Side-chain edits in a minibinder against a DUF2293 protein

The target was a DUF2293 domain-containing protein from Hyphomicrobiales.

Target sequence: MTTHKQRAIAKALTALLPAAPFADAEEIRRAATAPHMKHLPPTIALWLATIAYIRHTYTDYDSLRDEGYDKDSARHFTCDAINEKLAEWNATRYLDPNEREE

Starting minibinder: SPRPLTVEELEANIALAEAFLAELRRRYRGARPGSPEGREARYYIVFSEDELRVLERKLAEARAA

This is the structural model for those sequences.
Amino acid sequence: MTTHKQRAIAKALTALLPAAPFADAEEIRRAATAPHMKHLPPTIALWLATIAYIRHTYTDYDSLRDEGYDKDSARHFTCDAINEKLAEWNATRYLDPNEREE
Amino acid sequence: SPRPLTVEELEANIALAEAFLAELRRRYRGARPGSPEGREARYYIVFSEDELRVLERKLAEARAA
């Protein structure tokens, strides 16, 4: 286990999600340090773990709809809901809706 | 506020994200339909593809600057 990577992810988490509840932040940190993410840069691993966690935990409806796997539908159904949760946590990064439109 | 990434840093991040996405796709293909493993892989596939588009756009911008 790399202590330096754990510290980098914890620092990035505080910067990304300064007002996330402790329980949510701990789950996100754990997901970002998972073995399958170990080769990703800490900020990318944290971002992907954050998005996946919020979608899974706070938008369960969208995860059920993703059983059929439709990339445009998944982004459409989750972008606003995820950004609302990020805003509640005073996040410093948000999903970019122009990514789908432009 | 973090500094903009260089072309070389963006290229490295893209390569790492592409390798991660390739592994996710292998896990999704190997998982039973509707399984927890497949559902988890699908979540990460969707957002990894979005992150790659962001990185590619930033790379194009960095090359144009």

Every structure and outcome described here was a computational prediction, not a laboratory measurement.

The first round made the edit Y44E in the binder's second helix, where tyrosine lay against target M37, L48 and A52. Predicted binding was far weaker, and the starting design was kept. The variant could not be placed reliably on the target, probably because a charged carboxylate suited this nonpolar patch poorly.

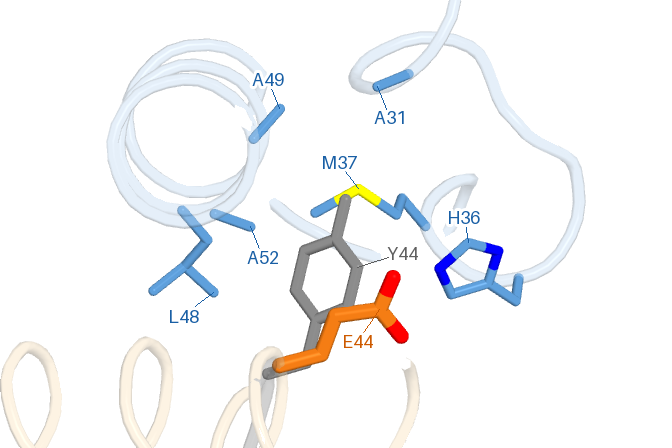
Y44E overlaid on the earlier pose, with the old side chain gray, the new one orange and target residues, including M37, L48 and A52, blue. The close-ups each come from a single predicted structure, whose polar contacts are dashed; some don't hold up in repeat predictions, and the text doesn't count them.

Round two combined R42P/E49H, at second-helix positions with no consistent target contact. The pair ranked far worse and yielded no dependable binding mode. Proline may have disrupted the helix, or losing the glutamate's charge may have mattered.

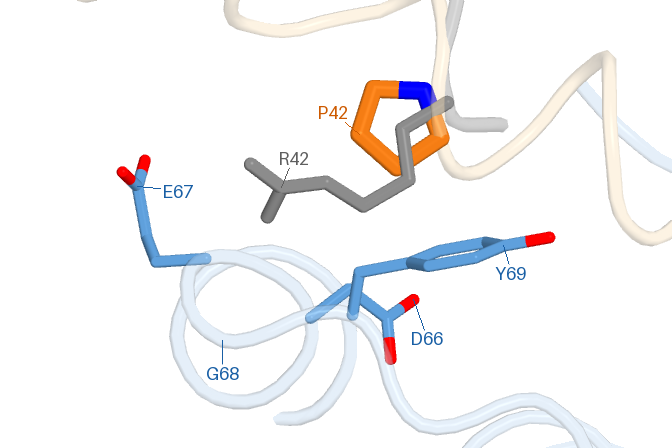
R42P on the earlier pose, near target D66, E67 and Y69.

Round three changed that same glutamate alone, as E49R. Computed binding fell sharply, and the binder's placement became uncertain. No lost contact explained this, although arginine may have been repelled by nearby target K71 and R75.

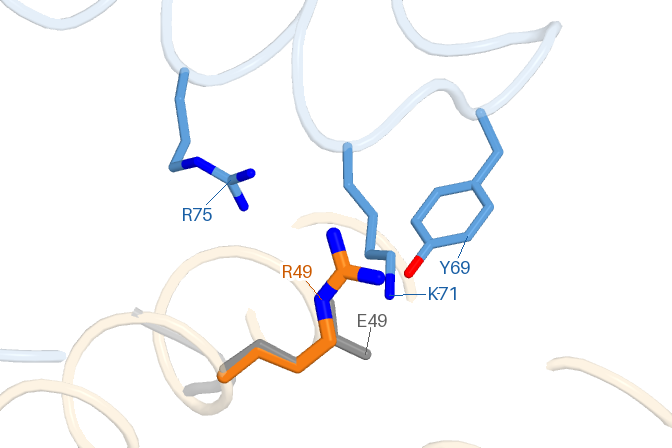
E49R on the earlier pose, with target Y69, K71 and R75.

In round four, R27K replaced a first-helix arginine that only grazed target H36. The variant underperformed badly in silico, with no reliable docked arrangement. The charge was conserved, and so slight a contact did not account for the loss.

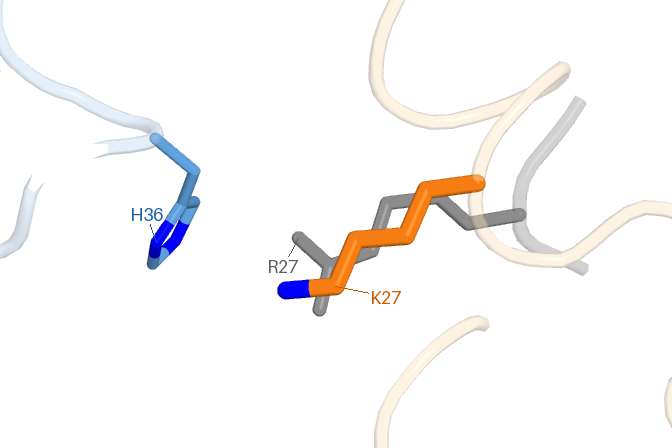
R27K on the earlier pose, beside target H36.

Round five tested R39S, at a second-helix arginine without a regular target partner. The edit was predicted to be tolerated but was not kept. Serine found no partner either, suggesting that the position contributed little in this design.

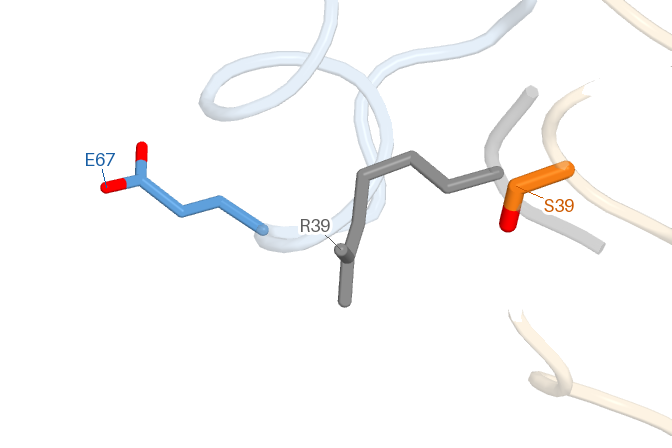
R39S with target E67.

Round six returned to the tyrosine covering target M37, L48 and A52, with Y44Q. Predicted binding was much weaker, and no trustworthy complex emerged. Since neutral glutamine fared like glutamate, the likely problem in both was loss of the large aromatic surface.

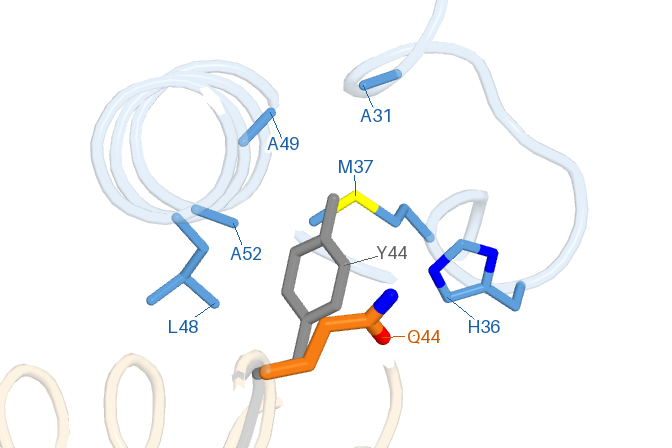
Y44Q on the earlier pose, among target M37, L48 and A52.

Round seven introduced L24M in the first helix, where leucine made no lasting target contact. The variant ranked far better and became the best design so far. Methionine reached target H36, and binder Y43 gained contact with target Y61. The longer, flexible side chain plausibly extended the packing around the histidine.

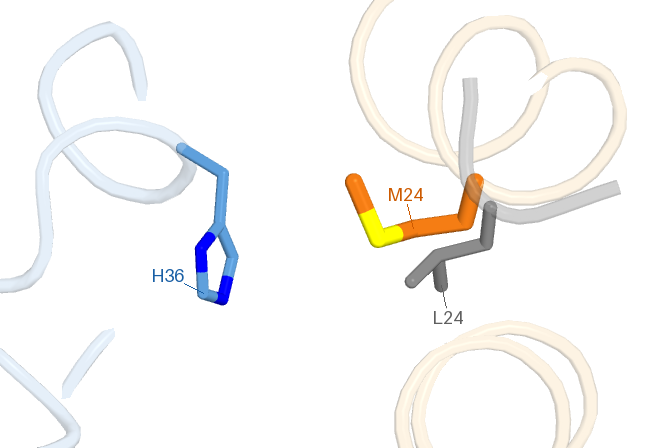
L24M beside target H36.

Round eight paired S48P/V54Y in the second helix, where serine brushed target L48 and valine rested on target E99. Computed binding dropped steeply, and both edits were discarded. Proline met target L48, while tyrosine lay against target R93 and made a backbone hydrogen bond to E99. However, binder R27, Y43 and F47 lost contacts with target H36, Y61 and A52, respectively. Proline may have distorted the helix, though neither edit was tested alone.

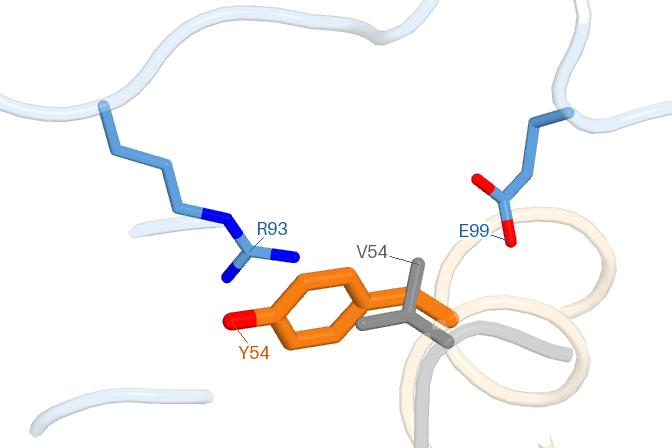
V54Y with target R93 and E99.

In round nine, R53K altered a second-helix arginine close to the similarly charged target R100. The ranking was essentially unchanged, and arginine stayed. Lysine had no persistent contact, and binder Y43 lost its hydrogen bond to target H56, perhaps offsetting any relief from repulsion.

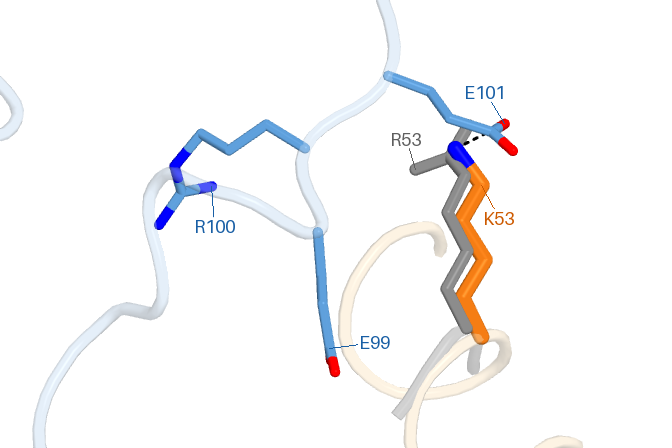
R53K near target E99, R100 and E101.

Round ten combined A17V/K58Q. The first-helix alanine lightly touched target L40, while the second-helix lysine had no stable partner. This variant outperformed the best design so far in silico, and both edits were carried forward. Valine packed against target I44, and glutamine remained unengaged. Binder R42 lost its proximity to the like-charged target R65, though binder Y43 also lost contacts with target A52 and H56. Added hydrophobic packing was a plausible reason, but neither edit could be credited separately.

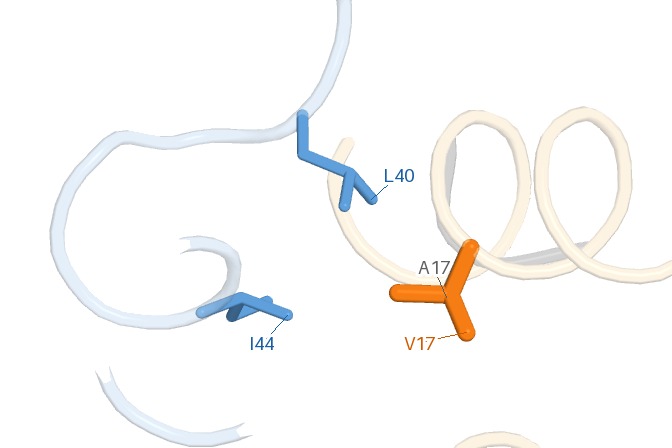
A17V with target L40 and I44.

Round eleven tested N13I/R39K. The first-helix asparagine sat against target P41 and I44, and the arginine now formed a salt bridge with target D62. The pair ranked worse and was dropped. Isoleucine retained only the P41 contact, and lysine scarcely reached D62. Either loss might have outweighed gains elsewhere, which included a hydrogen bond from binder R27 to target H36.

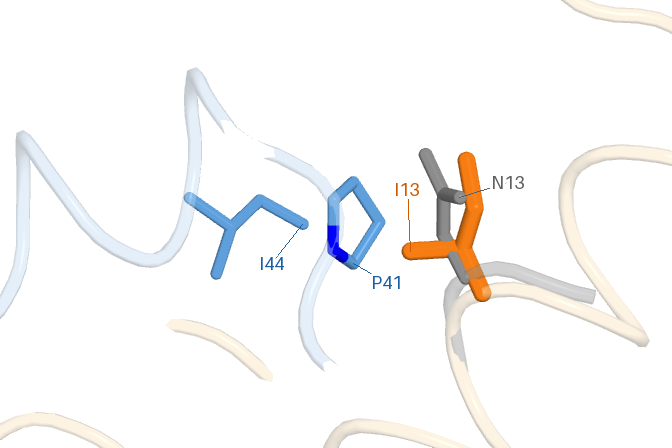
N13I with target P41 and I44.

In round twelve, S48K replaced the serine that skimmed target L48. The edit was predicted to be severely damaging and was not retained. No reliable pose was found, possibly because a long, charged side chain could not fit beside this hydrophobic surface.

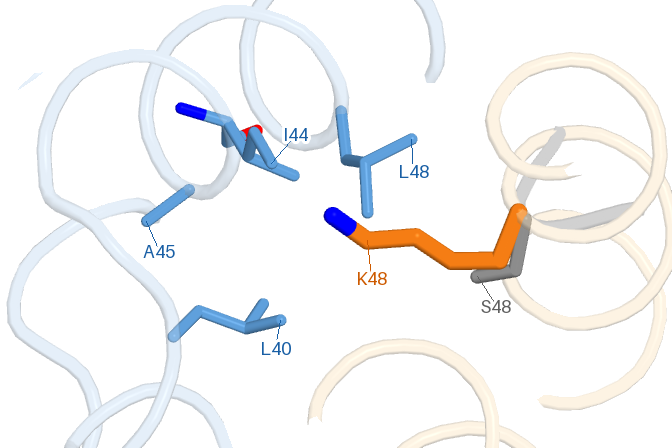
S48K on the earlier pose, facing target L40, I44 and L48.

Round thirteen made the single edit N13M, at the asparagine contacting target P41 and I44. Computed binding went down, so asparagine remained. Methionine kept both partners, and small shifts elsewhere offered no clear explanation. Together with the isoleucine variant, this suggested that a compact polar residue suited the site better than a hydrophobic one.

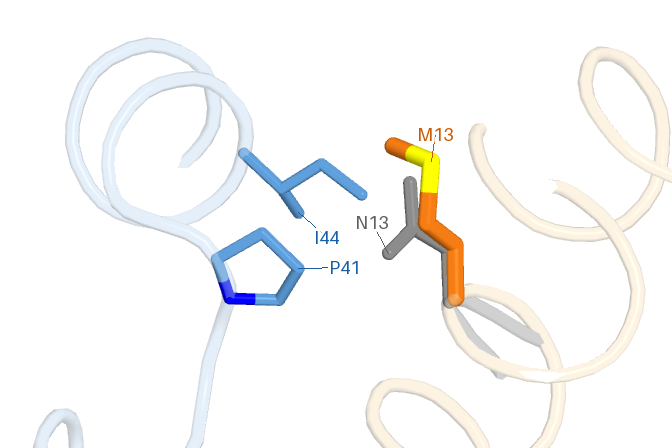
N13M with target P41 and I44.

Round fourteen joined F20W/R53E. The first-helix phenylalanine nestled among target H36, M37, L40 and L48. The arginine, although near target R75, touched target E99 and E101 and hydrogen-bonded to the backbone of R100. Predicted binding was weaker, and neither edit was kept. Tryptophan preserved the ring's partners, but glutamate only grazed R100, and binder M24 lost target H36. The larger ring may have displaced the methionine, or glutamate may have suited the target's acidic loop poorly.

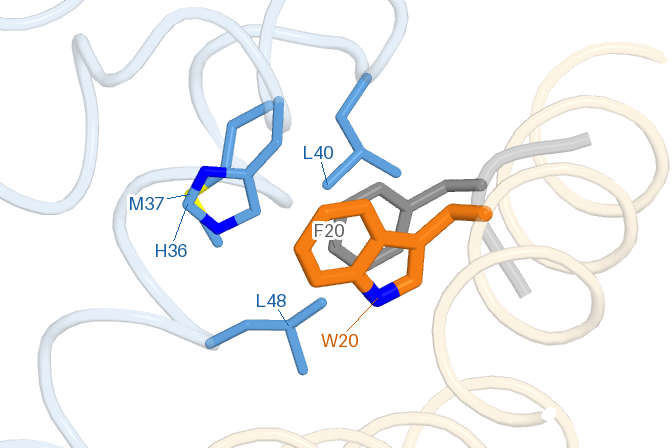
F20W among target H36, M37, L40 and L48.

In round fifteen, F47G removed a second-helix ring that lay across target I51, A52 and R55. Predicted binding was stronger, making this the best design so far. Glycine made only glancing contact with target L48 and R55. Binder R42 gained a salt bridge to target D62 and met target R65 despite their like charges, while binder N13 lost target P41. Removing bulk may have let the helix settle more favorably, despite glycine's usual cost to helix stability.

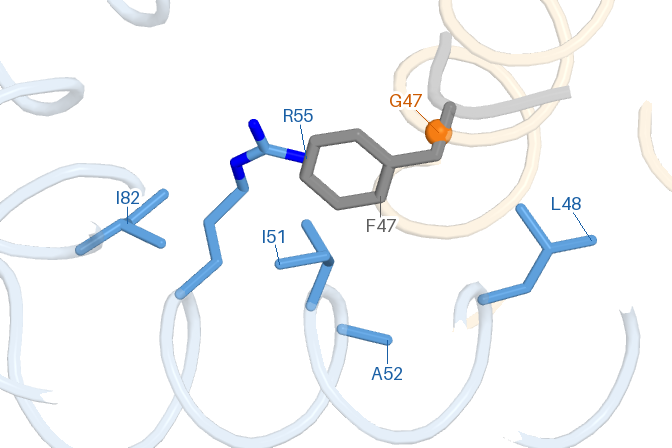
F47G with target L48, I51, A52 and R55.

Round sixteen tried R53N, where arginine rested on target E99 near the positive target R75. Computed binding held about level, and the edit was not adopted. Asparagine kept the E99 contact and hydrogen-bonded to its backbone, while binder R42 and E49 gained salt bridges to target D66 and R100, respectively. Arginine therefore seemed dispensable here.

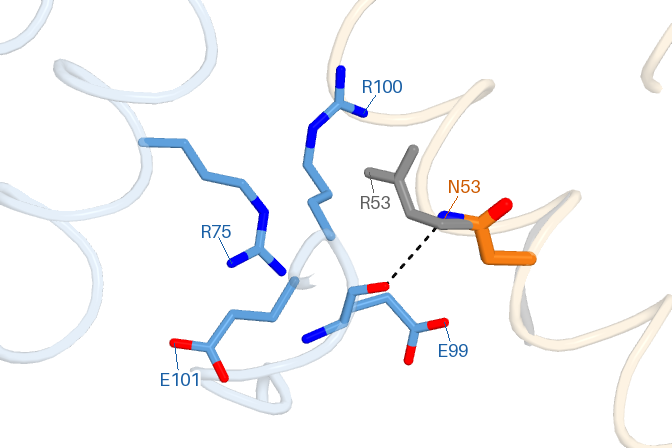
R53N near target R75, E99 and R100.

Round seventeen introduced S48M at the serine bordering target L48. The variant ranked far worse, so serine stayed. Methionine did pack against target L40, I44 and L48, and these contacts alone did not explain the loss. As with lysine, the extra bulk may have hindered the seating of the helix.

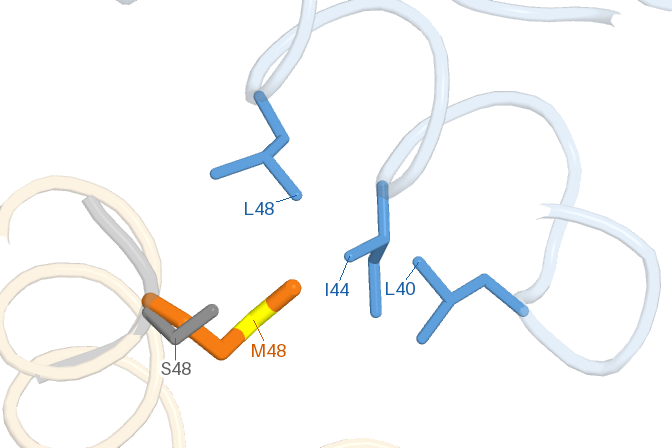
S48M against target L40, I44 and L48.

In round eighteen, M24L restored leucine where methionine touched target H36. The variant ranked about the same, and methionine was retained. Leucine lost that contact, and binder Y43 lost its hydrogen bond to target H56. The large advantage of methionine in round seven thus appeared to depend on the surrounding sequence.

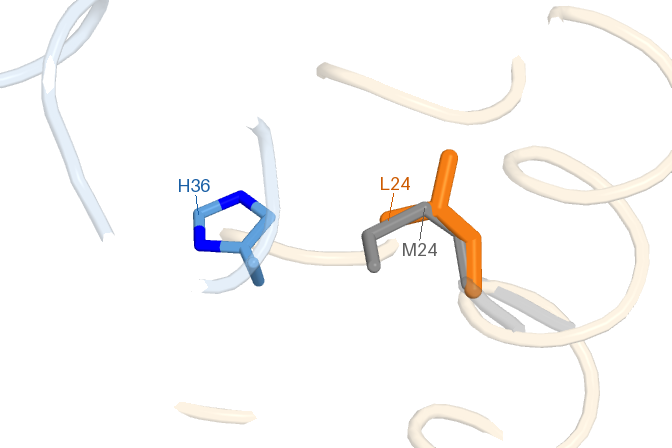
M24L beside target H36.

The best design overall carried A17V/L24M/F47G/K58Q. It ranked far better than the start and had a confidently predicted interface.

Final sequence: SPRPLTVEELEANIALVEAFLAEMRRRYRGARPGSPEGREARYYIVGSEDELRVLERQLAEARAA

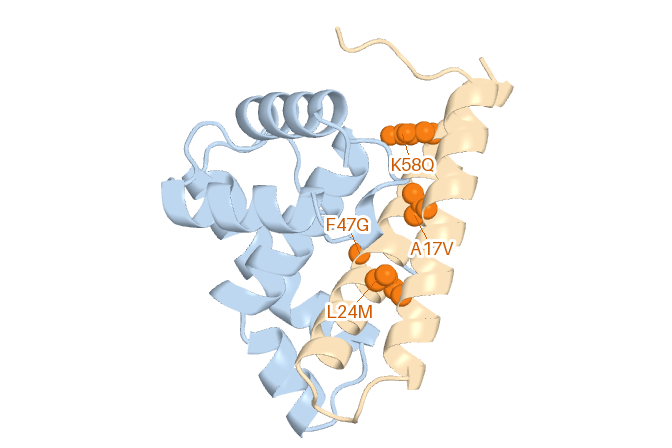
The final complex, with the target pale blue, the binder pale orange and side chains differing from the start as orange spheres.

The predictions favored an aromatic core, with binder F20 against target H36, M37, L40 and L48, and binder Y44 against target M37, L48, A49 and A52. Binder Y43, never edited, added packing and hydrogen bonds to target H56 and D62. Along the first helix, the preferred design placed polar N13 and nonpolar V17 on target I44, L16 on target P41, and R27 and M24 on target H36, although leucine eventually served about as well at 24. Small residues were favored at binder positions 47 and 48.

Around this core, the favored design matched charges. Binder R39, R42 and R57 paired with target D66, D62 and E99, and binder E49, D50 and E51 with target K71, R75 and R93. Binder position 53 accepted lysine or asparagine, and 39 accepted serine in the starting design. The predictions argued against glutamate or glutamine at binder position 44, long side chains at 48, arginine at 49, lysine at 27 and methionine at 13. Prolines in the second helix, isoleucine at 13 and tryptophan at 20 also looked unfavorable, but each was seen only alongside another edit.